Student: The target is an SRPBCC domain-containing protein, possibly just one domain of it: MTVISTTPDREKLEMTVVAEFDASVDQVWQVWEDPRKLEKWWGPPTWPATFTTFEFTEGGKAEYHMTGPEGEKAPGYWRFEAIEENRRIRLLDGFATEDGSPNDQMPNMVMEMTLDEAGGKTKMTTVTKFNSLEELEQLLEMGMDEGMTLAMGQIDDLL

The starting binder is a nanobody, numbered sequentially along its chain: EVQLVESGGGLVQAGGSLGLSCSASGLDFKYYAMGWYRQAPGKQREFVARIDAFNETYYADTVKGRFTISRDNAKNTVYLQMNSLKPEDTAVYYCSSDRLYIEEYWGQGTLVTVSS

The predicted pose of the binder on its target:
Amino acid sequence: MTVISTTPDREKLEMTVVAEFDASVDQVWQVWEDPRKLEKWWGPPTWPATFTTFEFTEGGKAEYHMTGPEGEKAPGYWRFEAIEENRRIRLLDGFATEDGSPNDQMPNMVMEMTLDEAGGKTKMTTVTKFNSLEELEQLLEMGMDEGMTLAMGQIDDLL
Amino acid sequence: EVQLVESGGGLVQAGGSLGLSCSASGLDFKYYAMGWYRQAPGKQREFVARIDAFNETYYADTVKGRFTISRDNAKNTVYLQMNSLKPEDTAVYYCSSDRLYIEEYWGQGTLVTVSS
């Protein structure tokens, strides 16, 4: 089982997802740094991502959209805040307008992913920080934790 | 049991207007994105419009400026106002719902016929 826990913390306004892979840190890192691999897991199985911009460096941006079964588009963006190779990524995660720019009408979140070697496996910890309790509750009730679990479950096929 | 029930379909002349509605039950409506899709005879189902839980709206290029999606969370209902209708808008229109693209439900559809 790839995802081993999903834990909301309403005081810290955080959600922590822990996943474990029978793979090296280097292999798991590649599913984040290579946009061709990232496209195969970032998004639930029925709504795969396409990254149209991917500047994998501190201060860089990513622009993507998820495509639904009948051609629907759901645009999103990242802004990379910290990248420590094979160890840590912190990024701003948000919804975009059709032109790829941030949509101020929708919430954004900070996501911090870390990788640790654990007993010959790699543990990937993803902490999402929300801007308010109201947004945390809304996004969890909308199924964000279930969506992240489904998406991360696709990573094993890339390792 | 989740049910989505469309209504408002019918026959309308080209250039006319028609309003569709979809009543949802068995789900916590305010957390769901709602959408309209359509399928003409012999064609694949295509996206028409979507309104998410944040009230952001999205439209297929073929209907932009002519169709308006809206929702009323107190009535668990999503609407599609269709103006400037064309014969190519003739289709069965389906209501859909999902939570962040993962939990999908579909209605049975309502027929819209636009005559020349």
């Amino acid at each position: 089982m790839t995802v081993i826990s999903t834990t909301p913390d309403r005081e810290k306004l955080e959600m922590t997802v822990v996943a474990e892979f029978d793979a090296s840190v280097d292999q798991v890192w590649q599913v984040w740094e290579d946009p061709r691999k990232l496209e195969k897991w970032w998004g639930p199985p029925t709504w795969p991502a396409t990254f149209t911009t991917f500047e994998f460096t501190e201060g860089g941006k990513a622009e993507y959209h998820m495509t639904g079964p009948e051609g629907e588009k759901a645009p999103g963006y990242w802004r990379f805040e910290a990248i420590e190779e094979n160890r840590r990524i912190r990024l701003l995660d948000g919804f975009a307008t059709e032109d790829g720019s941030p949509n101020d009408q929708m919430p954004n979140m900070v996501m911090e992913m870390t990788l640790d070697e654990a007993g010959g496996k790699t543990k990937m910890t993803t902490v999402t920080k929300f801007n308010s309790l109201e947004e945390l509750e809304q996004l969890l009730e909308m199924g964000m934790d279930e969506g992240m679990t489904l998406a991360m479950g696709q990573i094993d096929d890339l390792l | 049991e989740v049910q989505l029930v469309e209504s408002g379909g019918g026959l309308v002349q080209a250039g006319g207007s028609l309003g569709l509605s979809c009543s949802a039950s068995g789900l916590d409506f305010k957390y769901y994105a709602m959408g309209w899709y359509r399928q003409a005879p012999g064609k694949q189902r295509e996206f028409v419009a979507r309104i998410d839980a944040f009230n952001e709206t999205y439209y297929a290029d073929t209907v932009k400026g002519r169709f308006t999606i809206s929702r009323d969370n107190a009535k668990n209902t999503v609407y599609l106002q269709m103006n400037s209708l064309k014969p190519e808008d003739t289709a069965v229109y389906y209501c859909s719902s999902d939570r962040l693209y993962i939990e999908e439900y579909w209605g049975q559809g309502t027929l819209v016929t636009v005559s020349s």

What is the site like?

Tutor: It combines the target's helical residues around M142 and E146, loops bearing W47, E70 and M106, and strand residues such as M66, E72 and F95, mixing greasy and acidic side chains. The starting binder has no reliably modelled position on the target. All structures and binding outcomes here are predictions, with no measurements behind them.

Student: Is the L100W variant, in CDR3, going to bind worse?

Tutor: No, it is predicted to bind far better, and becomes the current lead. A defined complex emerges, with W100 against target L139, M142, G143 and M144 and a hydrogen bond between its backbone and that of M142. The broad indole probably anchors the loop on this nonpolar patch better than leucine.

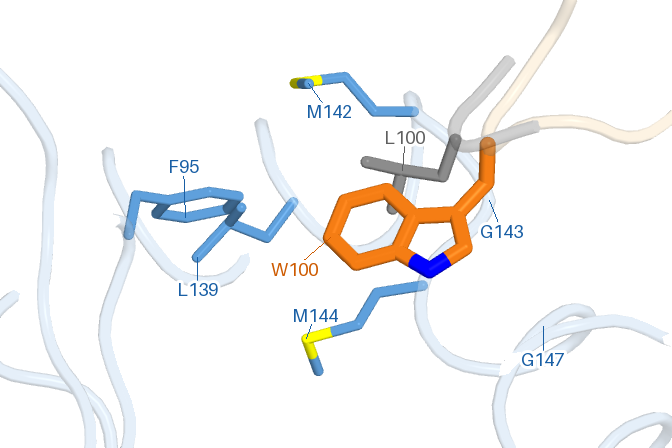
L100W beside target L139, M142, G143 and M144, with the old side chain gray, the new one orange and target residues blue. Dashes in these pictures mark polar contacts in a single prediction; the text follows the consensus of the predictions, so the two can differ.

Student: How does Y58H, in CDR2, compare with the current lead?

Tutor: It probably underperforms by a wide margin. Y58 only grazes target K73, P75 and M106, yet with histidine the complex becomes uncertain. Such light contacts don't explain so large a loss.

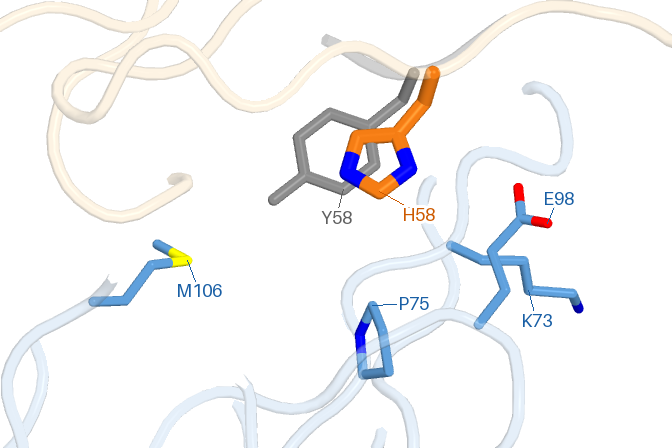
Y58H with target K73, P75 and M106.

Student: Does binding survive Y101P, in CDR3?

Tutor: No, it is predicted to weaken greatly. Y101 lies against target P44, W47, M66 and A74, whereas the proline variant finds no dependable placement. Proline removes the aromatic surface and constrains the backbone, and either could matter.

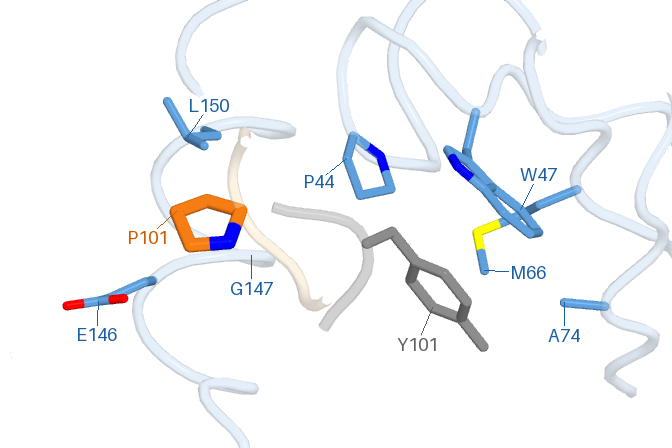
Y101P laid onto the earlier design's pose, with target P44, W47, M66 and A74.

Student: What is the outcome of E56R, in CDR2?

Tutor: Improved binding is predicted, so it joins W100 in the current lead. Both side chains touch target M106, and the contact changes lie elsewhere. Binder R50 gains a salt bridge to target E72, framework Y37 moves its hydrogen bond from target E72 to E70, and framework R45 loses its salt bridge to E70. Reversing the charge may suit this acidic target, though R56 forms no salt bridge itself.

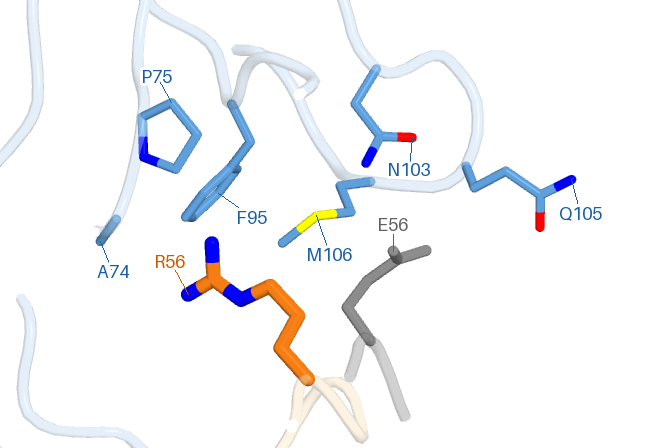
E56R with target F95, Q105 and M106.

Student: Will R99K, in CDR3, bind worse?

Tutor: Yes, far worse in the prediction. Lysine keeps the contact with target M142 and the hydrogen bond to the backbone of target E141, but loses arginine's salt bridge to E146. Binder R50's bridge to target E72 goes too. Arginine's longer, forked side chain may be needed to reach both E141 and E146.

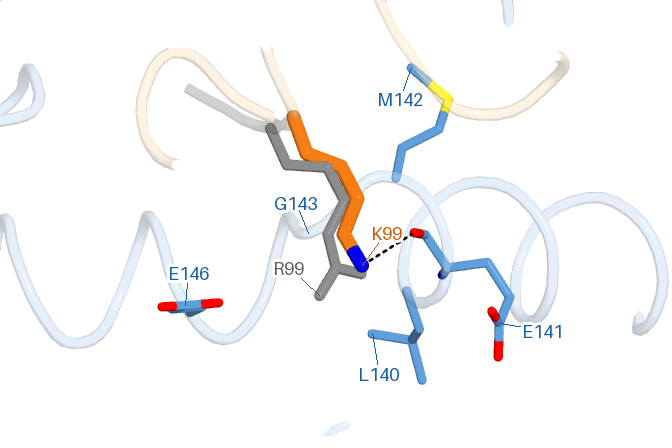
R99K with target E141, M142 and E146.

Student: How does R50H, in CDR2, measure up?

Tutor: It probably falls far below the current lead. R50 rests against target E72 and pairs with its charge, while the histidine variant has no convincing placement. Shorter and mostly neutral, histidine is presumably a poor partner for that glutamate.

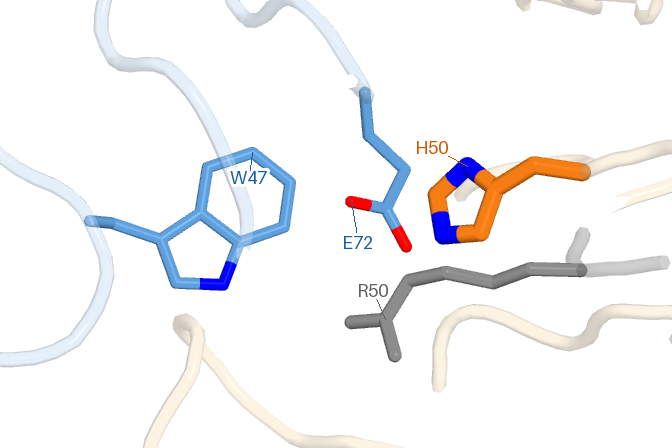
R50H with target W47 and E72.

Student: Does binding come through Y31K, in CDR1, intact?

Tutor: No, it is expected to weaken sharply. Y31 covers target Q138, E141 and M142, and with lysine the binding arrangement is unresolved. Even beside a glutamate, a flat ring seems to serve this helix better than a flexible positive chain.

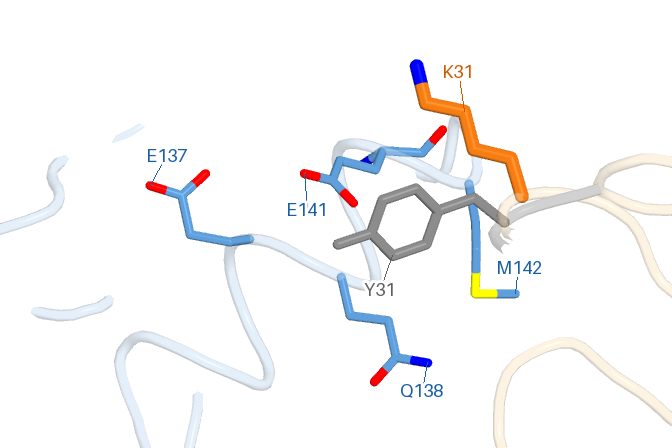
Y31K with target Q138, E141 and M142.

Student: What does Y101K do to binding?

Tutor: The prediction is impaired binding. In the current lead, Y101 touches target T46, W47, P69 and E72, hydrogen bonding to E72. Lysine retains only T46 and P69. The tyrosine probably fits because it offers both a ring for W47 and a hydroxyl for E72.

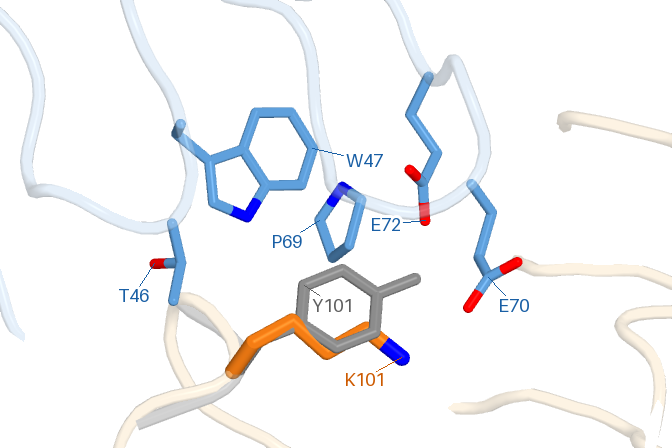
Y101K with target T46, W47, P69 and E72.

Student: Is W100F going to bind worse?

Tutor: Yes, much worse by prediction. W100 now nestles against target W47 and M66, with hydrogen bonds through its own backbone to target T46 and to the backbone of M142. With phenylalanine, no clear complex forms in the model. Taken with the original leucine, this suggests that the indole's size or its hydrogen-bonding NH matters beyond simple greasiness.

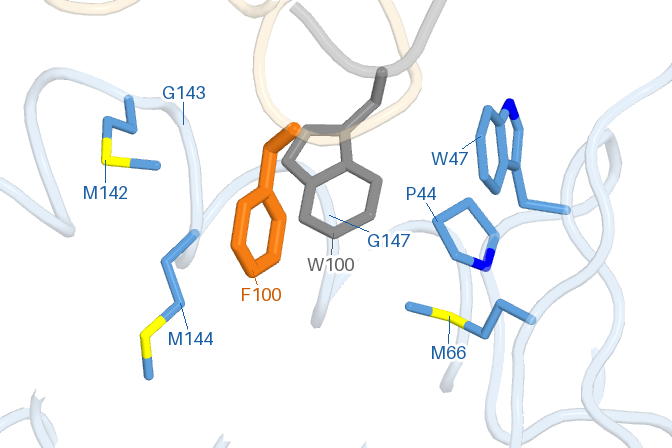
W100F with target W47, M66 and M142.

Student: How does R56I fare against the current lead?

Tutor: It probably underperforms. Isoleucine keeps the contact with target M106 and adds Q105, but the binder shifts. Its R50 loses the bridge to target E72, while its Y37 and R45 return to the partners they have with E56. Arginine may therefore help by favoring a particular orientation, which merely removing the negative charge doesn't achieve.

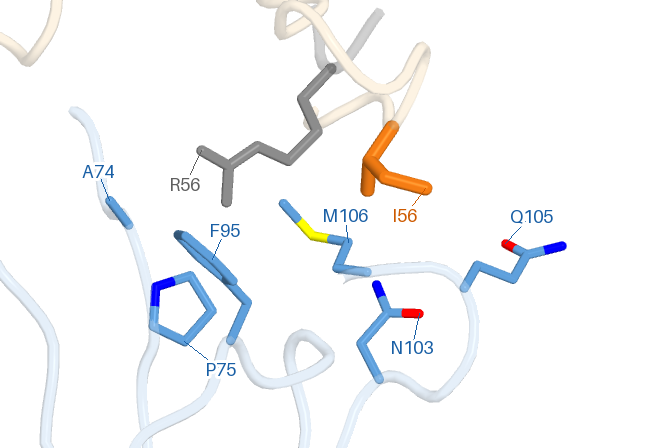
R56I with target Q105 and M106.

Student: Does binding hold up with Y58L?

Tutor: No, it is predicted to weaken. Y58 now lies against target E72 and hydrogen bonds to the backbone of target K73, whereas leucine touches only A74. Binder R50 again loses its salt bridge. Leucine's side chain cannot hydrogen bond, which may count against it along this polar edge.

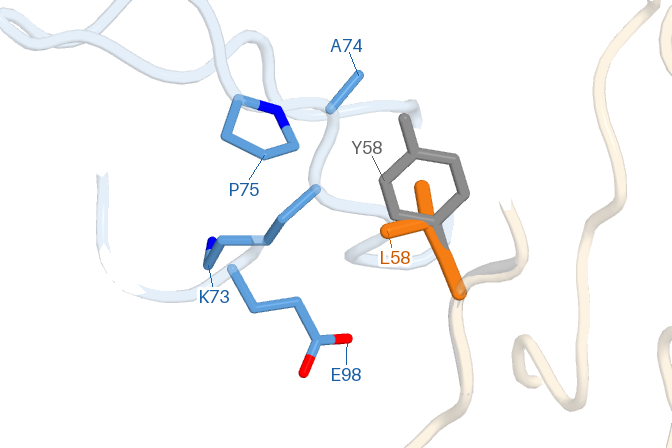
Y58L with the old binder laid onto the new pose, beside target K73 and A74.

Student: What happens with F54Q, in CDR2?

Tutor: Predicted binding is severely impaired. F54 sits among target F95, M106, P107, Q138 and M142, and the glutamine variant cannot be placed with confidence. A polar amide is probably a poor filler for this largely hydrophobic pocket.

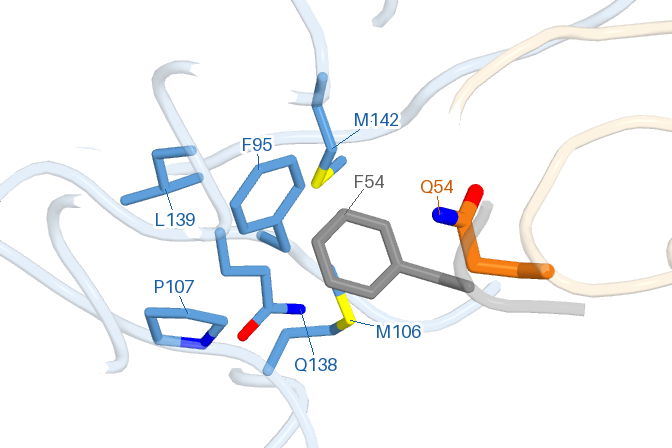
F54Q with target F95, M106, P107, Q138 and M142.

Student: Will A53Q, next door, bind worse?

Tutor: Yes, it is predicted to be worse. Alanine and glutamine both touch target M142, so the contacts don't explain the difference. A larger polar group may be awkward beside methionine.

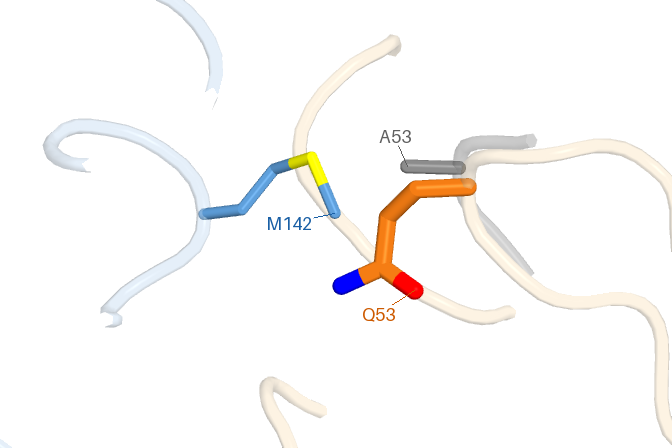
A53Q with target M142.

Student: How does Y58H compare when made in the current lead, which now carries R56?

Tutor: It probably outperforms it, and becomes the current lead. Tyrosine's hydrogen bond to the target's K73 backbone gives way to one from histidine to the E70 backbone, and H58 lies along target E70, G71 and E72. The compact polar ring seems to suit this turn. The same mutation fares far worse alongside E56, so its value apparently depends on the orientation that comes with R56.

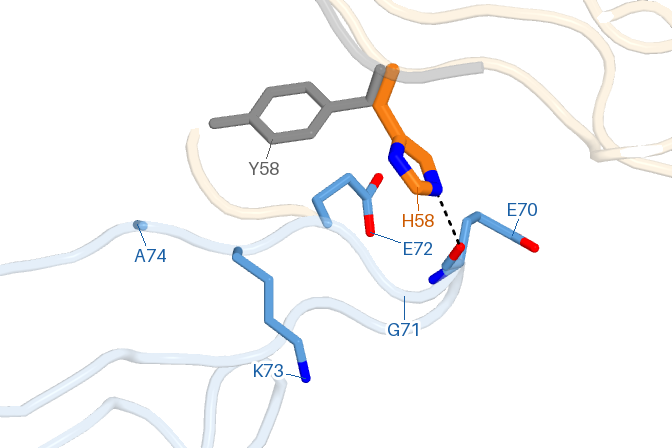
Y58H with target E70, G71, E72 and K73.

Student: Does binding survive Y101R?

Tutor: No, a large loss is predicted. Y101 still contacts target T46, W47 and P69 and hydrogen bonds to E72, while arginine leaves the binder's position in doubt. As with lysine, positive charge seems unable to replace the ring.

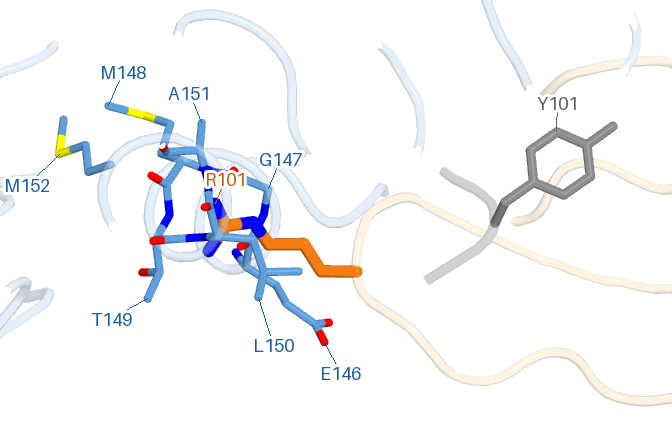
Y101R laid onto the earlier design's pose, with target E146, G147 and L150.

Student: And what is the outcome of Y101P in this background?

Tutor: Again, heavily impaired binding is predicted, with no trustworthy complex. Proline gives up tyrosine's ring against target W47 and its hydroxyl for E72. Unlike Y58H, this mutation fares alike in both backgrounds.

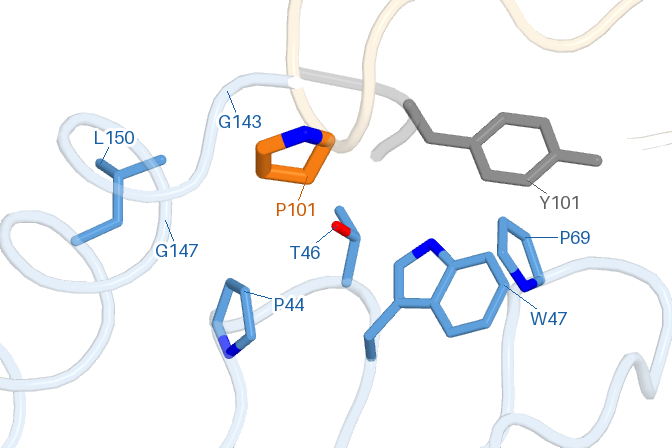
Y101P with target T46, W47 and P69.

Student: Which design is best overall?

Tutor: L100W+E56R+Y58H, which has a confidently modelled interface and is predicted to bind far better than the start: EVQLVESGGGLVQAGGSLGLSCSASGLDFKYYAMGWYRQAPGKQREFVARIDAFNRTHYADTVKGRFTISRDNAKNTVYLQMNSLKPEDTAVYYCSSDRWYIEEYWGQGTLVTVSS

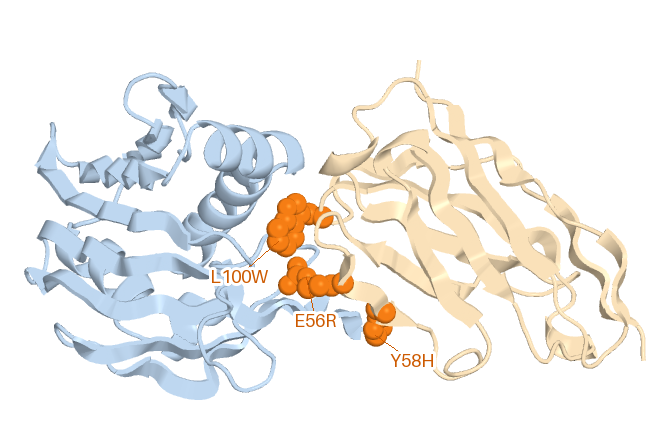
The whole final complex, with the target pale blue, the binder pale orange and side chains that differ from the start as orange spheres.

Student: So what does this target want from a binder?

Tutor: The predictions favor aromatic side chains on its nonpolar patches: binder W100 against target W47 and M66, Y101 between target W47 and E72, F54 in the pocket by target F95 and M106, and Y31 over the helix at target M142. Binder I102 adds contact with target P44 and L150, though no variant tests it.

They also favor well-placed arginines, with binder R50 pairing with target E72 and R99 with E146. Binder R56 seems to help indirectly, and in its presence H58 suits the target's E70 turn, where framework Y37 and F47 also sit. Binder D28 and E103 remain near like charges, target E141 and E146 respectively, at an untested cost.

The predictions argue against shrinking binder W100, putting glutamine at 53 or 54, using leucine at 58 or proline at 101, and replacing the arginines with shorter side chains. Acidic as the target is, they also disfavor trading the rings at binder 31 or 101 for positive charge.